Client: The target is a DUF4440 domain-containing protein: MEDLLSTLLDIEKRAWKAADVRDVEFYREYLAPEALVVTLCAVLDRDGIIRDLIENPNELPAYVITDPKVVPLGEKGAVLAYTVSFGGQTIFVSTVYTRSDGRWRAAFHQRTPASPATCPAD

The starting nanobody, numbered sequentially along its chain, is: QGQLVESGGGLVQPGGSLRLSCADAGDYFGLYINAWYRQAPGKERELVARIDINGSTYYADFVKGRFTISRDNAKSTLYLQMNSLKPEDTAMYYCARISLFFDQIAYWGQGTRVTVSA

Computed backbone of the complex, before any changes:
Amino acid sequence: MEDLLSTLLDIEKRAWKAADVRDVEFYREYLAPEALVVTLCAVLDRDGIIRDLIENPNELPAYVITDPKVVPLGEKGAVLAYTVSFGGQTIFVSTVYTRSDGRWRAAFHQRTPASPATCPAD
Amino acid sequence: QGQLVESGGGLVQPGGSLRLSCADAGDYFGLYINAWYRQAPGKERELVARIDINGSTYYADFVKGRFTISRDNAKSTLYLQMNSLKPEDTAMYYCARISLFFDQIAYWGQGTRVTVSA
Repeated sequence: MEDLLSTLLDIEKRAWKAADVRDVEFYREYLAPEALVVTLCAVLDRDGIIRDLIENPNELPAYVITDPKVVPLGEKGAVLAYTVSFGGQTIFVSTVYTRSDGRWRAAFHQRTPASPATCPAD
Repeated sequence: QGQLVESGGGLVQPGGSLRLSCADAGDYFGLYINAWYRQAPGKERELVARIDINGSTYYADFVKGRFTISRDNAKSTLYLQMNSLKPEDTAMYYCARISLFFDQIAYWGQGTRVTVSA
């Protein structure tokens, strides 16, 4: 028995755990070759994501994922969207997954804070 | 773990200039030494400038074109050129490494003092 939402949510939770423990080998398989992450102040490609993960040893604050939804994009694509409480902040998250070689990989990830961000503006 | 070391602070007259530098004094240094913060007496620490991995720069409103953040990739050194200094710029200045993936401060420097007075 298979549920697309359950499948992608499980992968997403494993990705949060891998980021927390700096499991770089997980991320090398998890990220699609074309992966991009949009942060508050930058767009990182796959190599940038992995480098930032290696070089910044911060422990993650406690986080709780809630209200997950999935939007299928045909047989080989999907968007997982959810809310995360992360260090006391509410953040809306979208991760786009692509499927190839029987495996779902993250191709795009963006986090949007629910309230004004600390990245400086003009 | 405070292995980031700032230098270049000092006493300067209003209208003067200083150039701050930041380097990793420990075993490891990355392109992500990428932000300057300051803390004036009795105030919270606040962002001054940030440079992201692709070289784009961001400045706090109070900078108003007077400061320039830059980095020398060959030396793995972050700079803050401070021109047209005002007494309000008096503060301890810290460099920081920001995790762009986590949107968090990864490392703080020890700070260098800037004093602007007649």

Consultant: Every structure and binding effect discussed here is computed, not measured.

Client: Does binding rise after F101Q in the binder?

Consultant: No, it is predicted to fall. In CDR3, Phe101 nestles among the target's Val37, Leu44, Ile49, Asp52 and Leu53, while its backbone hydrogen-bonds to Asp52 and Arg111. With glutamine there is no reliable pose. A polar amide probably suits this largely hydrophobic pocket poorly.

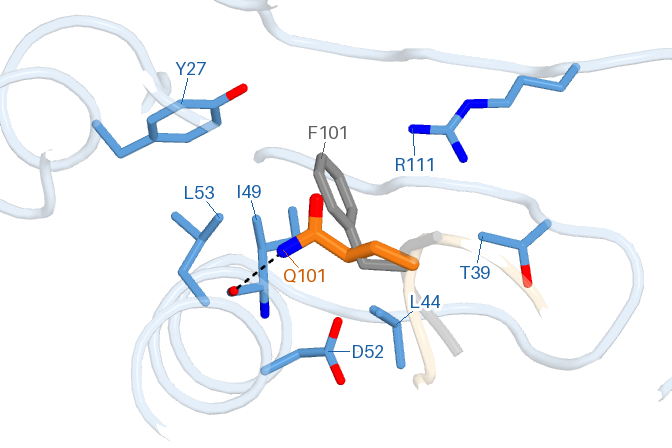
F101Q near target Leu44, Ile49 and Leu53, with the old side chain gray, the new one orange and target residues blue. In every panel, a dashed line is a polar contact in that particular model; some don't hold up in repeat predictions, and the text doesn't count them.

Client: What is the expected affinity change for the I53Q variant?

Consultant: An increase, so it becomes the incumbent, the design that subsequent changes build on and are judged against. Ile53 in CDR2 has no steady target contact, and glutamine only grazes the target's Leu44. A polar group may suit this edge position, but so light a touch hardly explains the gain.

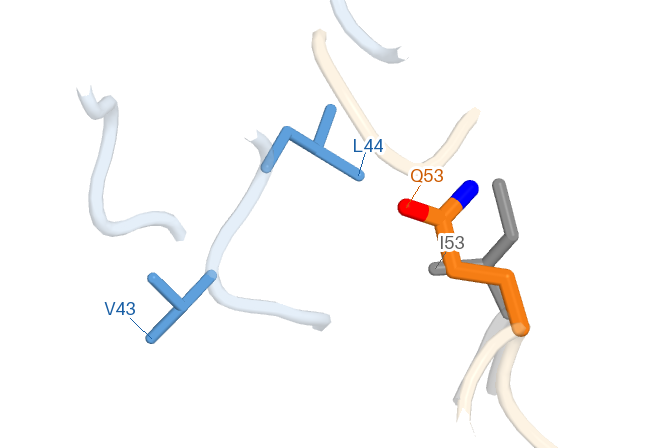
I53Q beside target Val43 and Leu44.

Client: Weaker or stronger: the binder with Q104F?

Consultant: Far weaker, by prediction. Gln104 in CDR3 rests against the target's Pro61, and the phenylalanine variant cannot be placed with confidence. A rigid ring may not fit where the flexible, polar side chain does.

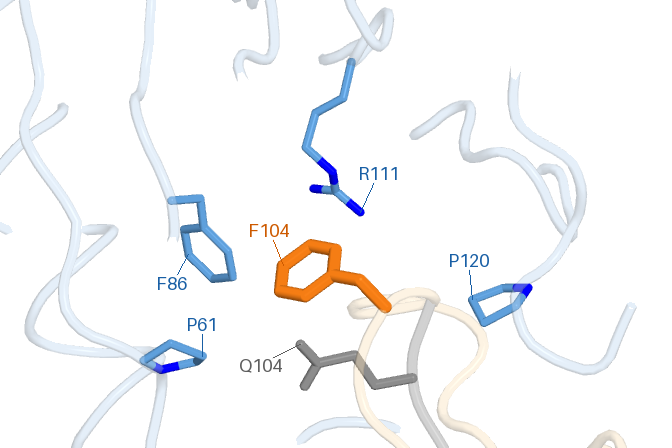
Q104F with target Pro61, Phe86, Arg111 and Pro120.

Client: Does D52W in the binder raise binding?

Consultant: No, modelled binding drops. The binder's Asp52, in CDR2, makes no lasting contact, whereas tryptophan reaches the target's Cys41. CDR1 gains contacts with target Arg51 and Glu55, but the binder's Arg50, Ile98 and Phe102 lose theirs with target Cys119, Pro120 and Leu53, respectively. The bulky ring may shift the binder at a net cost.

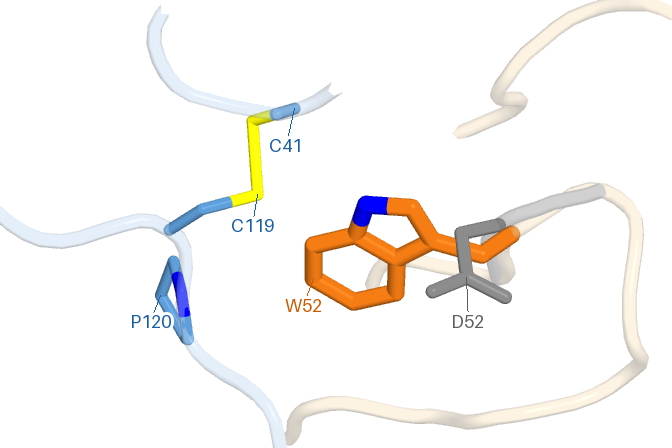
D52W near target Cys41, Cys119 and Pro120, with the old binder laid onto the new pose.

Client: How is affinity expected to move with F101H?

Consultant: Sharply down. Phe101 fills the pocket around the target's Val37, Leu44 and Ile49, and histidine yields no trustworthy pose. Taken with the glutamine result, this suggests that a flat ring is not enough and that the pocket favors a large nonpolar one.

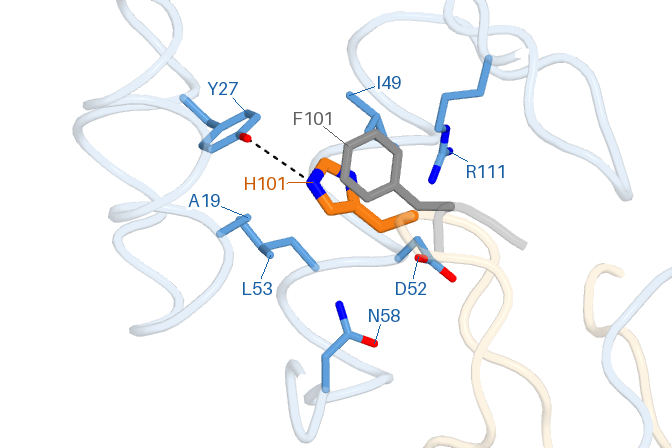
F101H among target Ile49, Asp52, Leu53 and Arg111.

Client: Is the binder weaker or stronger with R97N?

Consultant: Much weaker in the prediction. The incumbent's Arg97, in CDR3, forms a salt bridge with the target's Glu55. The variant has no dependable pose, but asparagine is shorter and uncharged, so it presumably cannot replace that link.

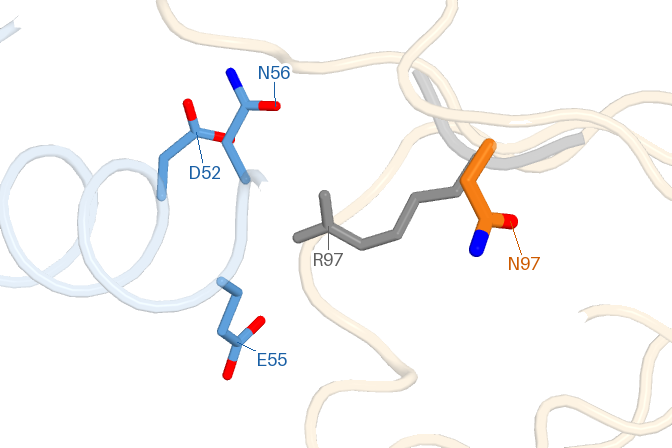
R97N with target Asp52, Glu55 and Asn56.

Client: Does binding go up after L100F?

Consultant: No, it is computed to go down. Either residue at this CDR3 position lies against the target's Ala42 and Leu44 and makes backbone hydrogen bonds to Thr39 and Asp52. The binder's Tyr32 and Ser99 gain contacts, but its Asp103 loses a salt bridge to target Arg111. Accommodating the ring may disturb the rest of the loop.

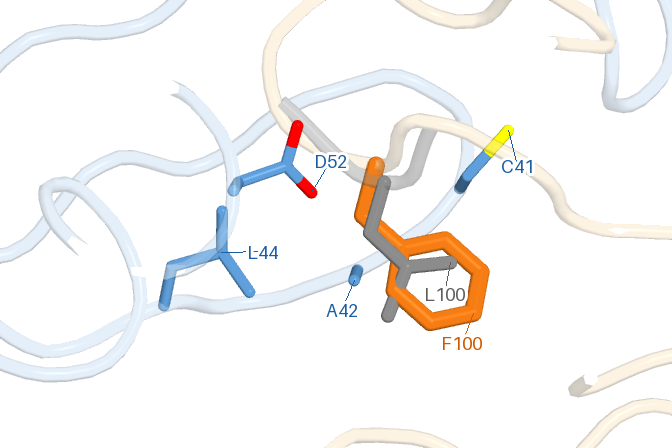
L100F beside target Cys41, Ala42, Leu44 and Asp52.

Client: What affinity change is expected for L100Y+D103N?

Consultant: A large decrease, and no pose is convincing. In the incumbent, Leu100 meets target Ala42 and Leu44. Asp103, also in CDR3, pairs with the target's Arg111 and hydrogen-bonds to Thr39 and the backbone of Leu40 and Cys41. Tyrosine adds bulk and asparagine removes the charge, so either or both could be responsible.

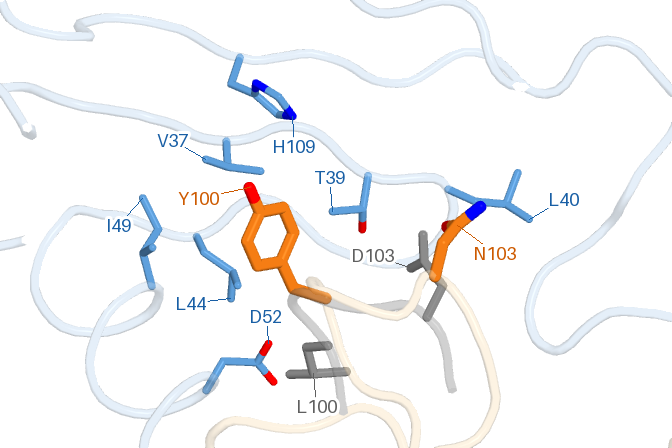
L100Y+D103N with target Thr39, Leu40, Leu44 and Asp52.

Client: Weaker or stronger with L31S+N54Y?

Consultant: Predicted stronger, and both changes join the incumbent. Neither Leu31 in CDR1 nor Asn54 in CDR2 holds a steady contact. The new serine just brushes target Arg51, and the tyrosine target Val43. The binder's Tyr28 also meets Arg51, while its Arg50 leaves target Cys119. Binder Asp27 gains a backbone hydrogen bond to target Glu55, although their negative charges now lie close. The benefit may come from CDR1 settling differently, but neither change can be credited alone.

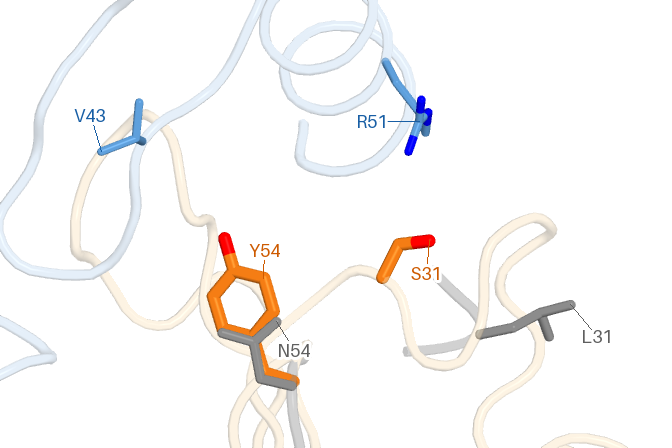
L31S+N54Y near target Val43 and Arg51, with the old binder laid onto the new pose.

Client: Does R97Y improve binding?

Consultant: No, predicted binding falls steeply. In this incumbent, Arg97 hydrogen-bonds to the target's Asn56 and the backbone of Glu55. Tyrosine leaves the pose uncertain. Its stiff ring, like the short asparagine, probably cannot stand in for a long, positively charged hydrogen-bond donor.

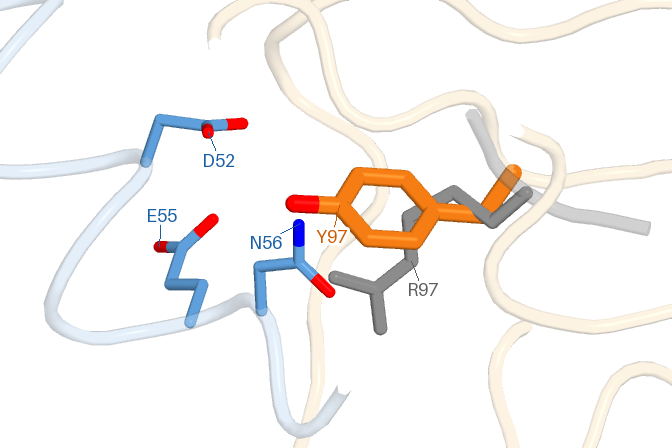
R97Y with target Asp52, Glu55 and Asn56.

Client: What is the expected effect of Y32Q+D103I on affinity?

Consultant: A large loss. Tyr32 in CDR1 lies along the target's Asp52 and Glu55, hydrogen-bonding to Glu55 and the backbone of Arg51, whereas glutamine only skims Arg51 and Glu55. Isoleucine at binder position 103 touches target Thr39, Cys41 and Pro120 but forfeits the aspartate's hydrogen bonds and salt bridge. The binder's Asp27 and Tyr28 lose contacts too, and gains elsewhere apparently fail to compensate. The two changes' shares cannot be separated.

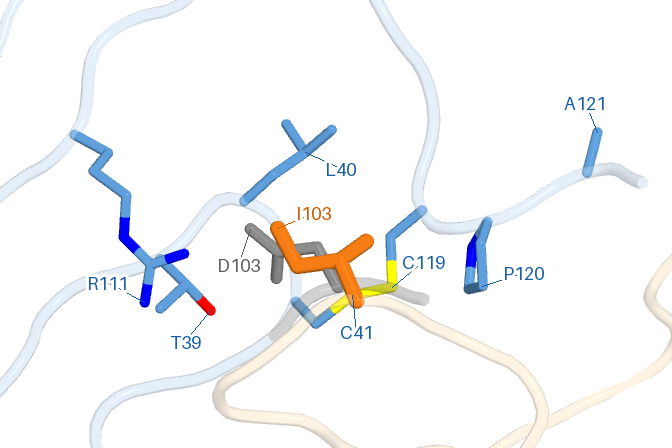
The D103I change among target Thr39, Leu40, Cys41, Arg111 and Pro120.

Client: Is the S99Y variant weaker or stronger?

Consultant: Far weaker, as modelled. Ser99 in CDR3 hydrogen-bonds to the target's Asp52 and sits against Asn56. No reliable pose emerges for tyrosine, which carries its hydroxyl much farther out and is probably too big for the space.

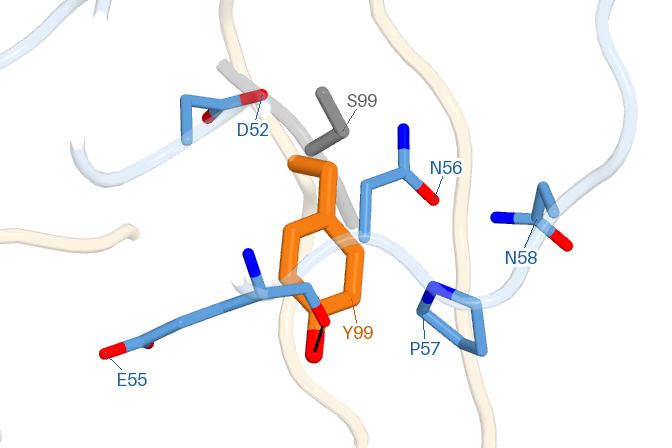
S99Y near target Asp52, Glu55 and Asn56.

Client: Does binding rise with S99D+F101I?

Consultant: No, it is predicted to fall a long way. Asp99 replaces the serine's hydrogen bond with a negative charge next to the target's own Asp52. The binder's Ile101 still touches target Ile49, Asp52 and Leu53, but misses Val37 and Leu44 and loses the backbone bond to Asp52. The salt bridge from binder Asp103 to target Arg111 also goes. Repulsion and an underfilled pocket are both plausible causes, though neither is isolated.

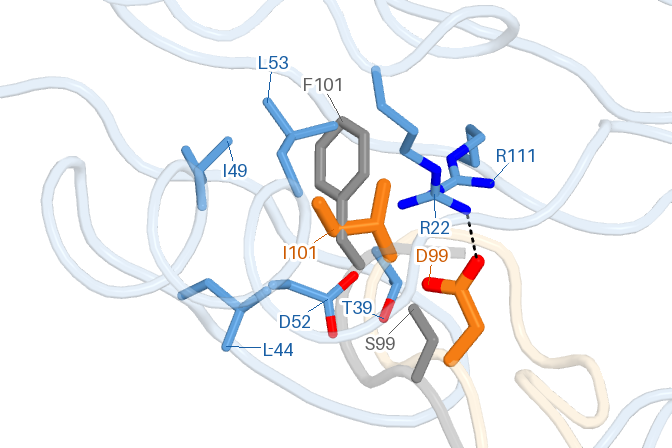
S99D+F101I with target Leu44, Ile49, Asp52, Leu53 and Arg111.

Client: What change in affinity is expected from G26N?

Consultant: A decrease. Gly26 in CDR1 lightly touches the target's Glu55, and asparagine finds no steady partner. Despite new contacts elsewhere, binder Asp27 loses its backbone bond to Glu55, and binder Tyr28 parts from target Arg51. Glycine's flexibility may help the loop hold those contacts.

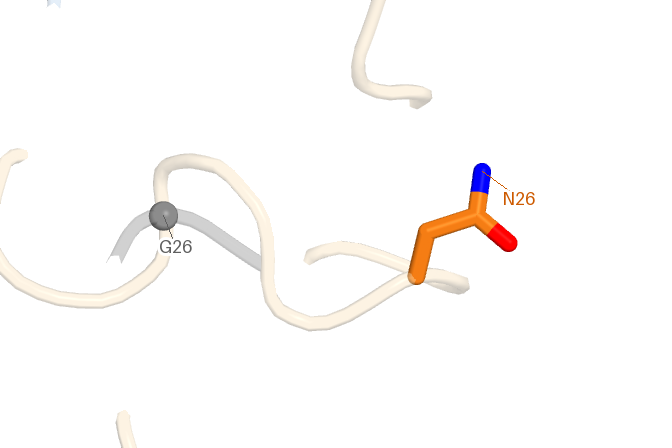
G26N with the old binder laid onto the new pose and no target residue close enough to draw.

Client: Weaker or stronger: the binder with R97L+F102N?

Consultant: Much weaker by prediction, with no credible pose. Leucine's side chain cannot make Arg97's hydrogen bonds to target Glu55 and Asn56. Phe102 in CDR3 leans on the target's Ala19, Leu53 and Leu60, a nonpolar patch unlikely to suit asparagine. The other Arg97 variants suggest that losing arginine could suffice, so Phe102's importance remains unclear.

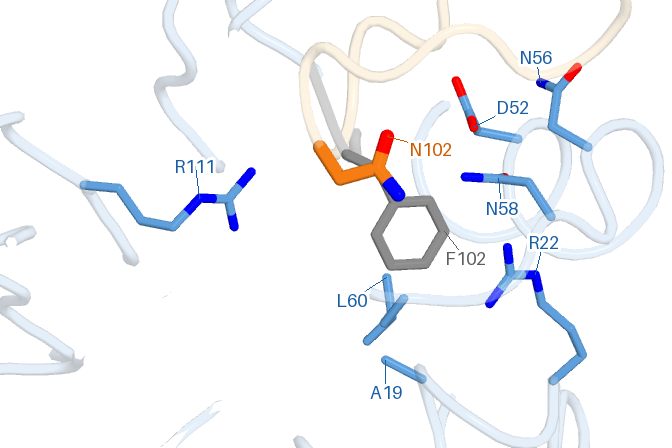
The F102N change near target Ala19, Asn58 and Leu60, with the variant laid onto the earlier design's pose.

Client: Does binding increase after D27H?

Consultant: Yes, predicted binding rises greatly, and this variant becomes the incumbent. Histidine keeps the backbone hydrogen bond from this CDR1 position to the target's Glu55 while removing the neighboring negative charge. Relief of that repulsion is the likeliest reason. Other contacts shift as well: binder Tyr28 and Tyr32 reach target Ile54 and Asn56, respectively, while CDR3 gives up a few, including that of Phe102 with target Leu60.

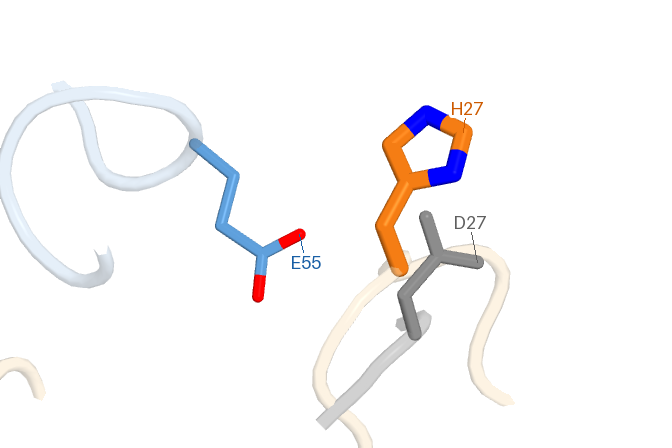
D27H beside target Glu55.

Client: What is the expected affinity change with L100I?

Consultant: A large decrease. Isoleucine keeps leucine's backbone bonds and its contacts with target Ala42 and Leu44, and even adds Cys41, so the local contacts do not explain the result. Farther away, binder Tyr28 and Tyr32 lose some of their hold on target Arg51, Ile54 and Glu55. Branching next to the backbone may strain CDR3 and tilt the binder.

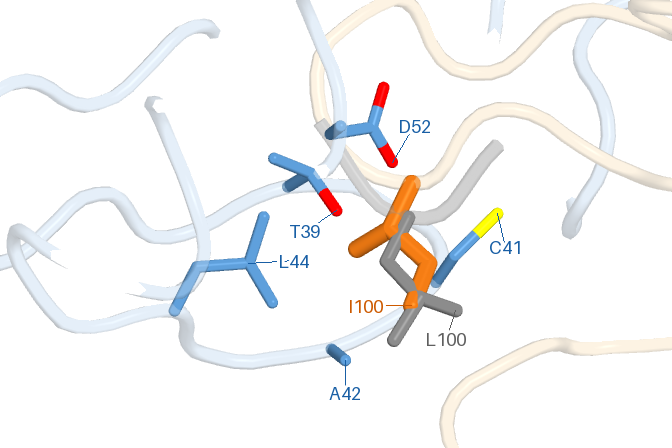
L100I with target Thr39, Cys41, Ala42, Leu44 and Asp52.

Client: Which design comes out best overall?

Consultant: The one carrying D27H+L31S+I53Q+N54Y, which has a confidently modelled interface and is predicted to bind far better than the start: QGQLVESGGGLVQPGGSLRLSCADAGHYFGSYINAWYRQAPGKERELVARIDQYGSTYYADFVKGRFTISRDNAKSTLYLQMNSLKPEDTAMYYCARISLFFDQIAYWGQGTRVTVSA

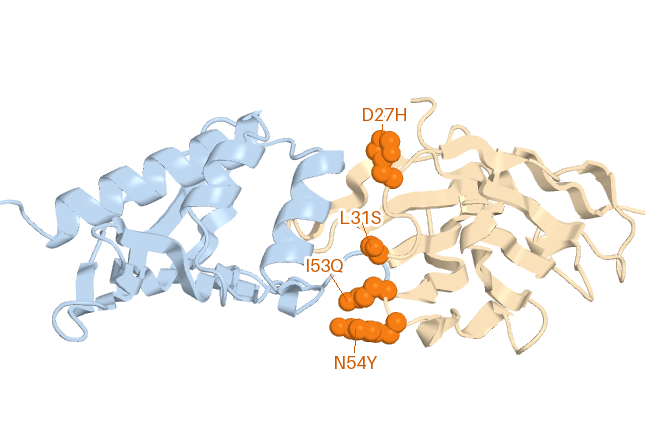
The whole final complex, with the target pale blue, the binder pale orange and the side chains that differ from the start as orange spheres.

Client: So what does this target want from a binder?

Consultant: The predictions favor a CDR3 with a closely fitted hydrophobic center: Phe101 in the pocket lined by target Val37, Leu44 and Ile49, and Leu100 against target Ala42 and Leu44. Around it they favor specific polar partners: a long, positive Arg97 near target Glu55 and Asn56, and a small Ser99 bonded to target Asp52. The binder's Asp103, paired with target Arg111, and its aromatic Phe102 and Tyr32 also look worth keeping, though the evidence comes only from paired changes.

At the rim, they favor histidine over aspartate at binder position 27, facing target Glu55, along with Gly26, Gln53 and the Ser31 and Tyr54 pair. They argue against acidic side chains beside the target's Asp52 or Glu55, polar replacements for binder Phe101, and bulky rings at binder positions 52, 97, 99, 100 and 104. At position 100, even leucine's isomer is best avoided.